Mutational analysis of an antibody Fv designed against an Actinomycetes aminotransferase

Target aminotransferase (residues written without a prefix): MIEIDSRGSKCPQPIIDLAQGLLRNPAEVEFRLLSDDVATWSDLTAWSRMTGHQVTASTPATFLIRRVRN

Starting Fv (heavy chain H: and light chain L:, each numbered sequentially): VH: QVQLVQSGAEVKKPGSSVKVSCKASGYNFSLSVFNWVRQAPGQGLEWIGQILNFINRINYNAKFQGRVTITVDKSTTTAYMELSSLRSEDTAVYFCAGLGLDDEEDDNYYWGQGTTVTVSS VL: DIQMTQSPSSLSASVGDRVTITCKASQDIRENLAWYQQKPGKAPKFLIYYGNRLDWGVPDRFSGSGSGTDFTLTISSLQPEDFATYFCQQERSNSLTFGQGTKLEIK

All structures and binding effects described here were predicted by computation, and none was measured in the laboratory.

1. According to the prediction, H:L101R + L:Y49M made the binder far worse at holding the target. In the starting design, H:Leu101 of CDR-H3 lay against Ile16 and Ala19 and hydrogen-bonded through its backbone to Trp47, while the framework residue L:Tyr49 packed and hydrogen-bonded with Arg24. The variant could not be placed reliably on the target. Arginine may have been ill suited to a nonpolar patch, and methionine lacks the tyrosine hydroxyl, so either mutation could have been responsible.

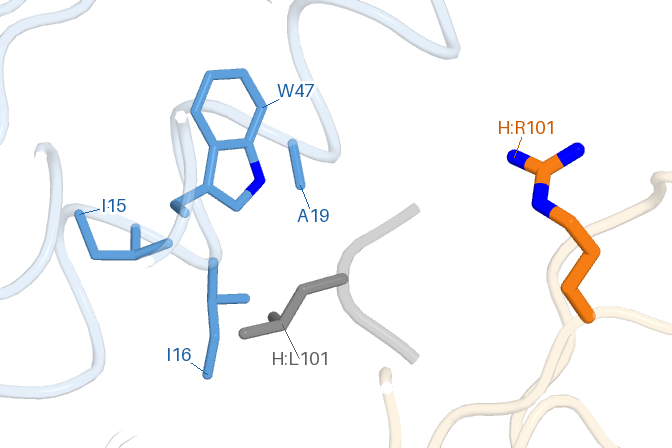
H:L101R laid onto the parent pose near Ile15, Ile16, Ala19 and Trp47, with the old side chain gray, the new one orange and target residues blue. These views use one predicted model apiece and draw its polar contacts as dashes; some don't hold up in repeat predictions, and the text doesn't count them.

2. Grafting H:L101G + L:E91S onto the parent sequence greatly loosened its predicted grip, and no dependable pose emerged. Glycine removed the side chain that had met Ile16 and Ala19, and probably made the loop more flexible. L:Glu91 of CDR-L3 had bonded to Gln13 through its backbone, which serine could in principle still do, although the two effects were not separated.

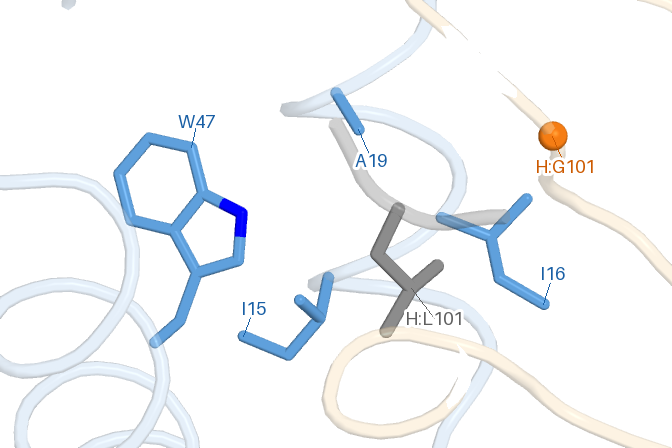
H:L101G laid onto the parent pose beside Ile15, Ile16, Ala19 and Trp47.

3. The modelled grip of the H:F54P + H:I55V variant loosened sharply. In CDR-H2, H:Phe54 had rested on Ile15 and Asp43, and H:Ile55 on Asp43. The variant's position on the target was uncertain. Proline both removes the aromatic ring and constrains the backbone, making it a likelier cause than the conservative valine.

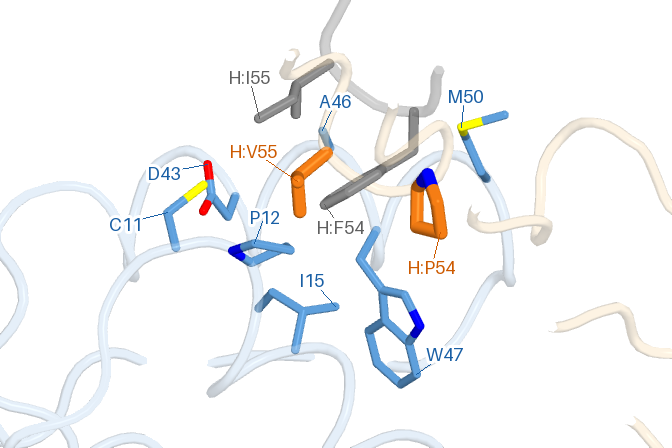
H:F54P + H:I55V laid onto the parent pose near Ile15, Asp43, Ala46 and Trp47.

4. When H:L31F was examined, predicted binding was greatly diminished. H:Leu31 of CDR-H1 had nestled against Met50 and Thr51, whereas the phenylalanine variant yielded no trustworthy complex. Both side chains are hydrophobic, so this single mutation suggested a site sensitive to size and shape, with little room for a rigid ring.

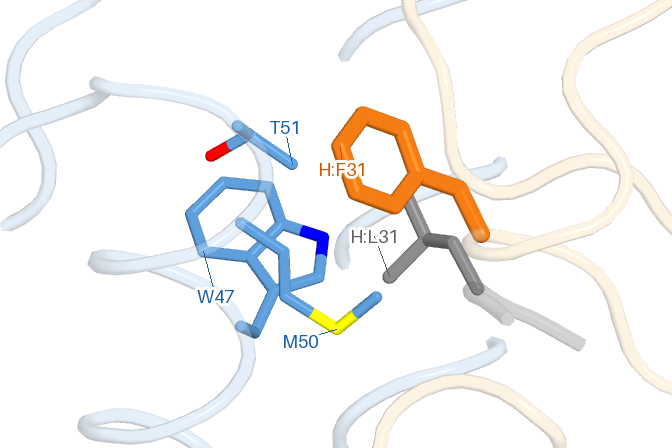
H:L31F beside Trp47, Met50 and Thr51.

5. L:N94Y + L:L96W was predicted to make the binder better at holding the target, and the variant became the parent sequence. In CDR-L3, L:Asn94 had only grazed Cys11 and Pro12. Tyrosine packed against both and made a backbone hydrogen bond to Gln13, while neither residue at L:96 kept a stable target contact. H:Leu52 reached Ile16 as H:Leu99 and H:Leu101 left it, and H:Leu99 moved onto Gln20. The larger tyrosine surface plausibly helped, though an indirect contribution from tryptophan could not be excluded.

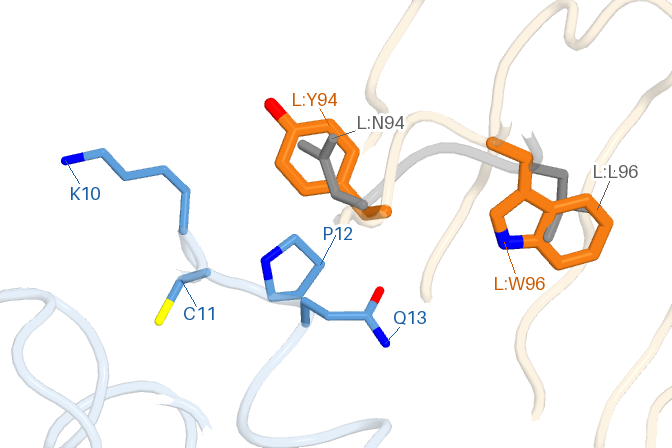
L:N94Y + L:L96W near Lys10, Cys11, Pro12 and Gln13, with the old binder laid onto the new pose.

6. Introducing H:I55H + H:R57H into the parent sequence loosened its computed grip, and the pair was discarded. H:His55 packed on Ser42, Asp43 and Ala46 and hydrogen-bonded to the first two. H:His57 touched Cys11 and hydrogen-bonded to Asp43, replacing the salt bridge made by H:Arg57. Elsewhere, H:Asp107 and H:Asn108 lost hydrogen bonds to Arg24. Histidine is mostly neutral, so its new contacts may not have compensated for the lost charge pairing.

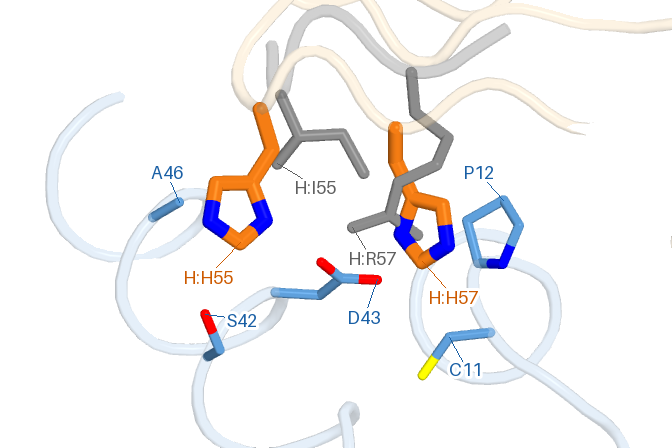
H:I55H + H:R57H with Cys11, Ser42, Asp43 and Ala46.

7. The predicted grip of the H:L99G + H:Y109L variant was far looser, with no reliable placement on the target. In the parent, H:Leu99 had leaned on Gln20, and H:Tyr109 had only brushed Ile16 and Gln20. Shrinking both side chains may have cost direct packing as well as support for the CDR-H3 loop.

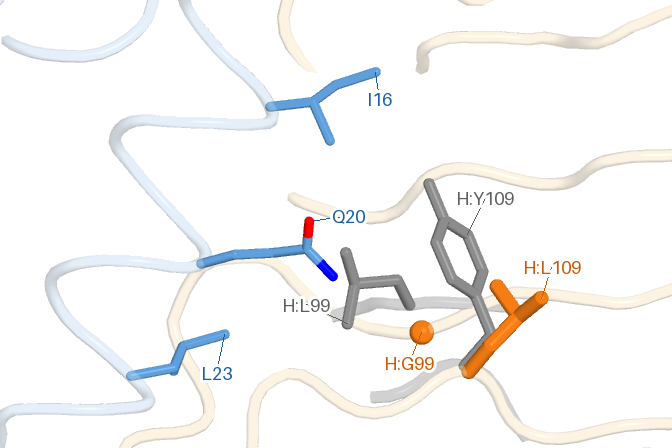
H:L99G + H:Y109L laid onto the parent pose near Ile16, Gln20 and Leu23.

8. With H:I55A + H:E105S, modelled binding was enhanced, and both mutations were carried forward. H:Ile55 had pressed on Asp43, whereas alanine made only marginal contact with Asp43 and Ala46. H:Glu105 of CDR-H3 had no lasting partner, and serine just reached Leu23. H:Val33 and H:Gln50 now packed on Pro12 and H:Phe54 on Asp43, although H:Leu52 left Ile16 and H:Leu99 left Gln20. Less bulk may have let CDR-H2 settle more closely, but removing an unpaired charge could also have helped.

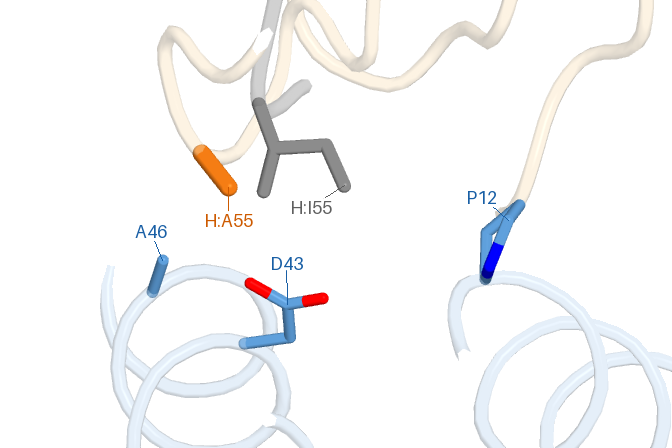
H:I55A beside Pro12, Asp43 and Ala46.

9. According to the prediction, H:Y109F + L:Y94T left the binder much worse at holding the target. L:Tyr94, which in this parent lay against Lys10, gave way to a threonine that touched Cys11 and hydrogen-bonded to the backbone of Lys10 and Cys11. H:Phe109 lost the tyrosine's faint contact with Ile16, while H:Val33 withdrew from Pro12 and H:Asp107 from Gln20. The result was consistent with a preference for a large ring at L:94, though the missing H:109 hydroxyl may also have mattered.

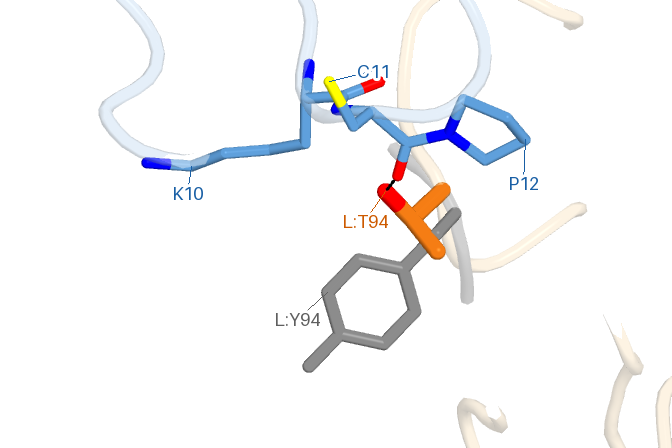
L:Y94T next to Lys10, Cys11 and Pro12.

10. Placing L:R53Y in the parent sequence left its predicted grip essentially unchanged, and the mutation was not adopted. L:Arg53 of CDR-L2 had packed against Arg24 despite their shared positive charge. Tyrosine kept the packing without the charge, which suggested that the repulsion had cost little.

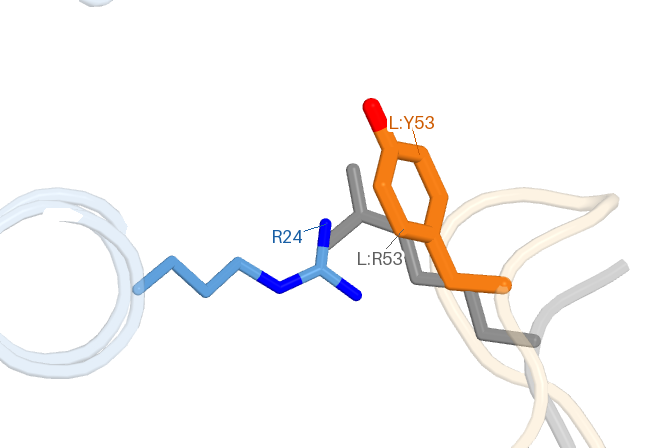
L:R53Y beside Arg24.

11. The computed grip of the H:L101I + H:S105M variant loosened markedly. H:Ile101 retained the backbone hydrogen bond to Trp47 and packed on that residue, but lacked the contacts that leucine had made with Ile16 and Ala19. Methionine at H:105, like serine, scarcely reached Leu23. Branching nearer the backbone may have kept isoleucine from filling the leucine site, although its effect was not isolated.

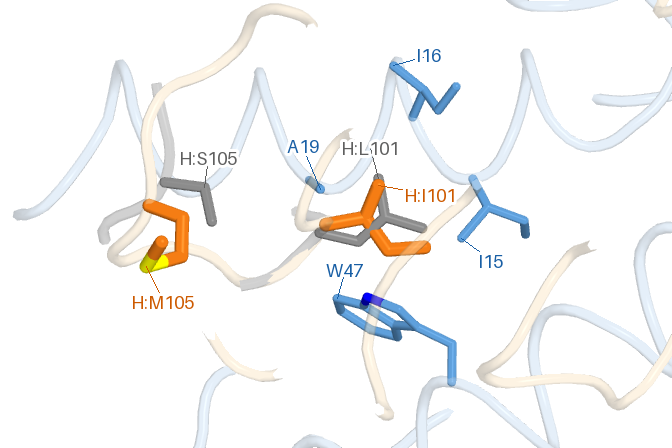
H:L101I + H:S105M in the region of Ile15, Ile16, Ala19 and Trp47.

12. When H:L101F + L:R30Y was tested, predicted binding fell steeply and no credible pose remained. Phenylalanine may have fitted poorly where H:Leu101 had met Ile16 and Ala19. In CDR-L1, L:Arg30 had formed a salt bridge with Asp5, which tyrosine cannot make, and a hydrogen bond to the Arg7 backbone. Every replacement of H:Leu101 so far had fared badly, pointing to a need for leucine's shape, but each had come with another mutation.

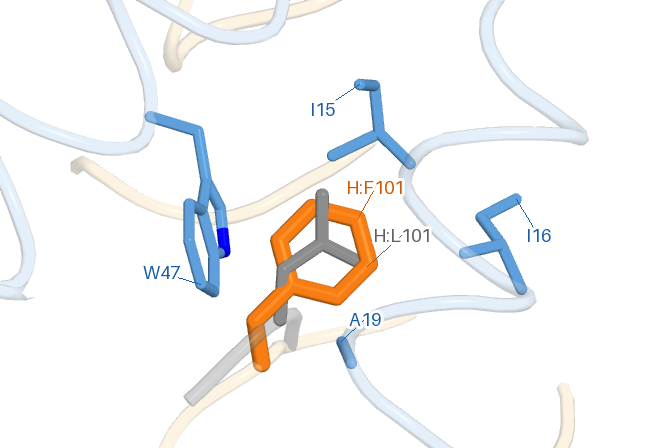
H:L101F beside Ile15, Ile16, Ala19 and Trp47.

13. H:R57F + L:E91Y was predicted to make the binder far worse at holding the target. H:Phe57 found no stable partner in place of the arginine's salt bridge to Asp43. L:Tyr91 packed on Gln13, which glutamate had only skimmed, but H:Asp103 left Leu22 and L:Tyr50 lost its hydrogen bond to Gln20. As with the histidine variant, the decline accompanied loss of the positive charge facing Asp43, suggesting that this pairing mattered.

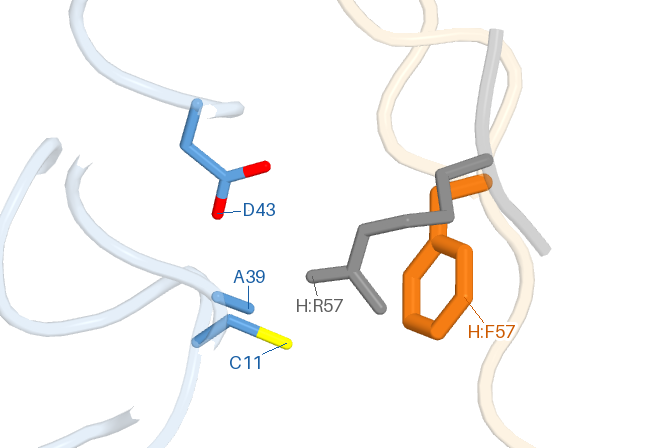
H:R57F near Cys11, Ala39 and Asp43.

14. Grafting H:D103P onto the parent sequence improved its predicted grip, and the variant became the new parent. H:Asp103 of CDR-H3 had touched Leu22 and formed a salt bridge with Arg67. Proline packed on Ala19, Leu22 and Trp47, while the neighbouring H:Glu104 took over the salt bridge. L:Tyr50 gained packing on Asp17 but lost its Gln20 hydrogen bond, and H:Leu101 left Ala19. This single mutation probably suited the hydrophobic patch better without sacrificing the charge pair, and may also have stiffened the loop.

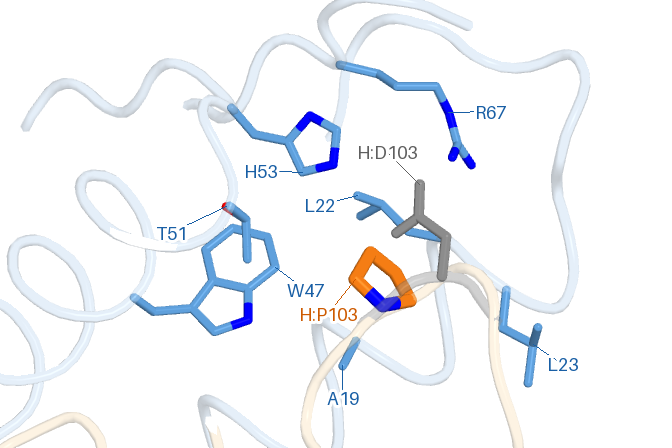
H:D103P among Ala19, Leu22, Trp47 and Arg67.

15. The modelled grip of the H:N108L + L:E91S variant loosened, and the parent sequence was retained. H:Leu108 of CDR-H3 packed on Gln20 and L:Ser91 hydrogen-bonded to Gln13, where the original residues had made only glancing contact. However, H:Asp107 lost its backbone hydrogen bond to Gln20. That loss may have outweighed the gains, but the contacts gave no clear explanation.

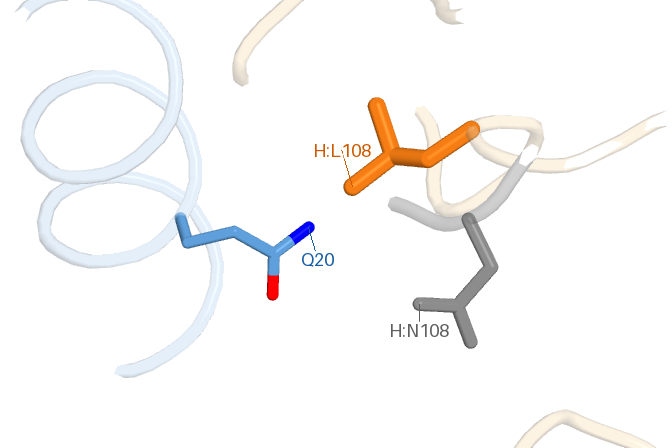
H:N108L beside Gln20.

The best design overall combined H:I55A + H:D103P + H:E105S + L:N94Y + L:L96W. It was predicted to bind far better than the starting Fv, with a confidently modelled interface.

Final sequence: VH: QVQLVQSGAEVKKPGSSVKVSCKASGYNFSLSVFNWVRQAPGQGLEWIGQILNFANRINYNAKFQGRVTITVDKSTTTAYMELSSLRSEDTAVYFCAGLGLDPESDDNYYWGQGTTVTVSS VL: DIQMTQSPSSLSASVGDRVTITCKASQDIRENLAWYQQKPGKAPKFLIYYGNRLDWGVPDRFSGSGSGTDFTLTISSLQPEDFATYFCQQERSYSWTFGQGTKLEIK

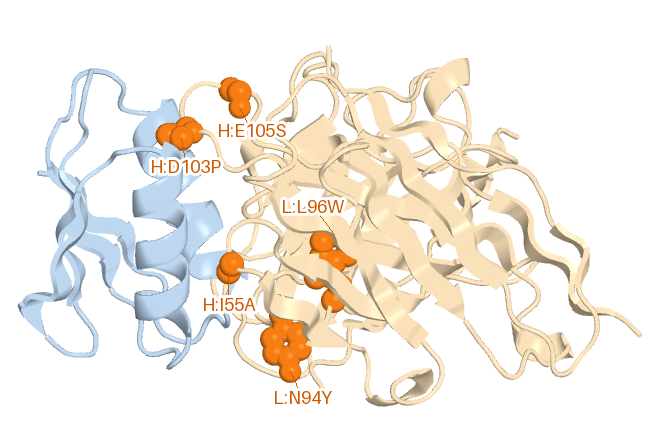
The final complex, with the target pale blue, the binder pale orange and side chains that differ from the start shown as orange spheres.

Taken together, the predictions favored closely fitting nonpolar side chains against the target's helices. These were H:Leu31 on Met50 and Thr51, H:Phe54 on Ile15, Asp43, Ala46 and Trp47, H:Leu99 on Ile16, H:Leu101 on Ile16 and Trp47, and H:Pro103 on Ala19, Leu22 and Trp47. H:Val33, H:Gln50 and H:Leu52 covered Pro12, and small residues were accommodated at H:55 and H:105.

Around this core, the favored design paired opposite charges: H:Arg57 with Asp43, H:Glu104 with Arg67 and L:Arg30 with Asp5. Hydrogen bonds joined H:Asp107 to Gln20, L:Tyr49 to Arg24 and L:Tyr50 to Asp17. The target loop from Arg7 to Lys10 was held by L:Asn32, L:Arg92 and the aromatic L:Tyr94.

The predictions argued against phenylalanine at H:31 and, less directly because the mutations were paired, against replacing H:Leu101, removing the charge at H:57 or L:30, or shrinking H:54, H:99 or L:94. New contacts did not ensure better predicted binding when established ones were lost. The clearest favored change placed a compact nonpolar residue on a hydrophobic patch while a neighbour preserved the salt bridge.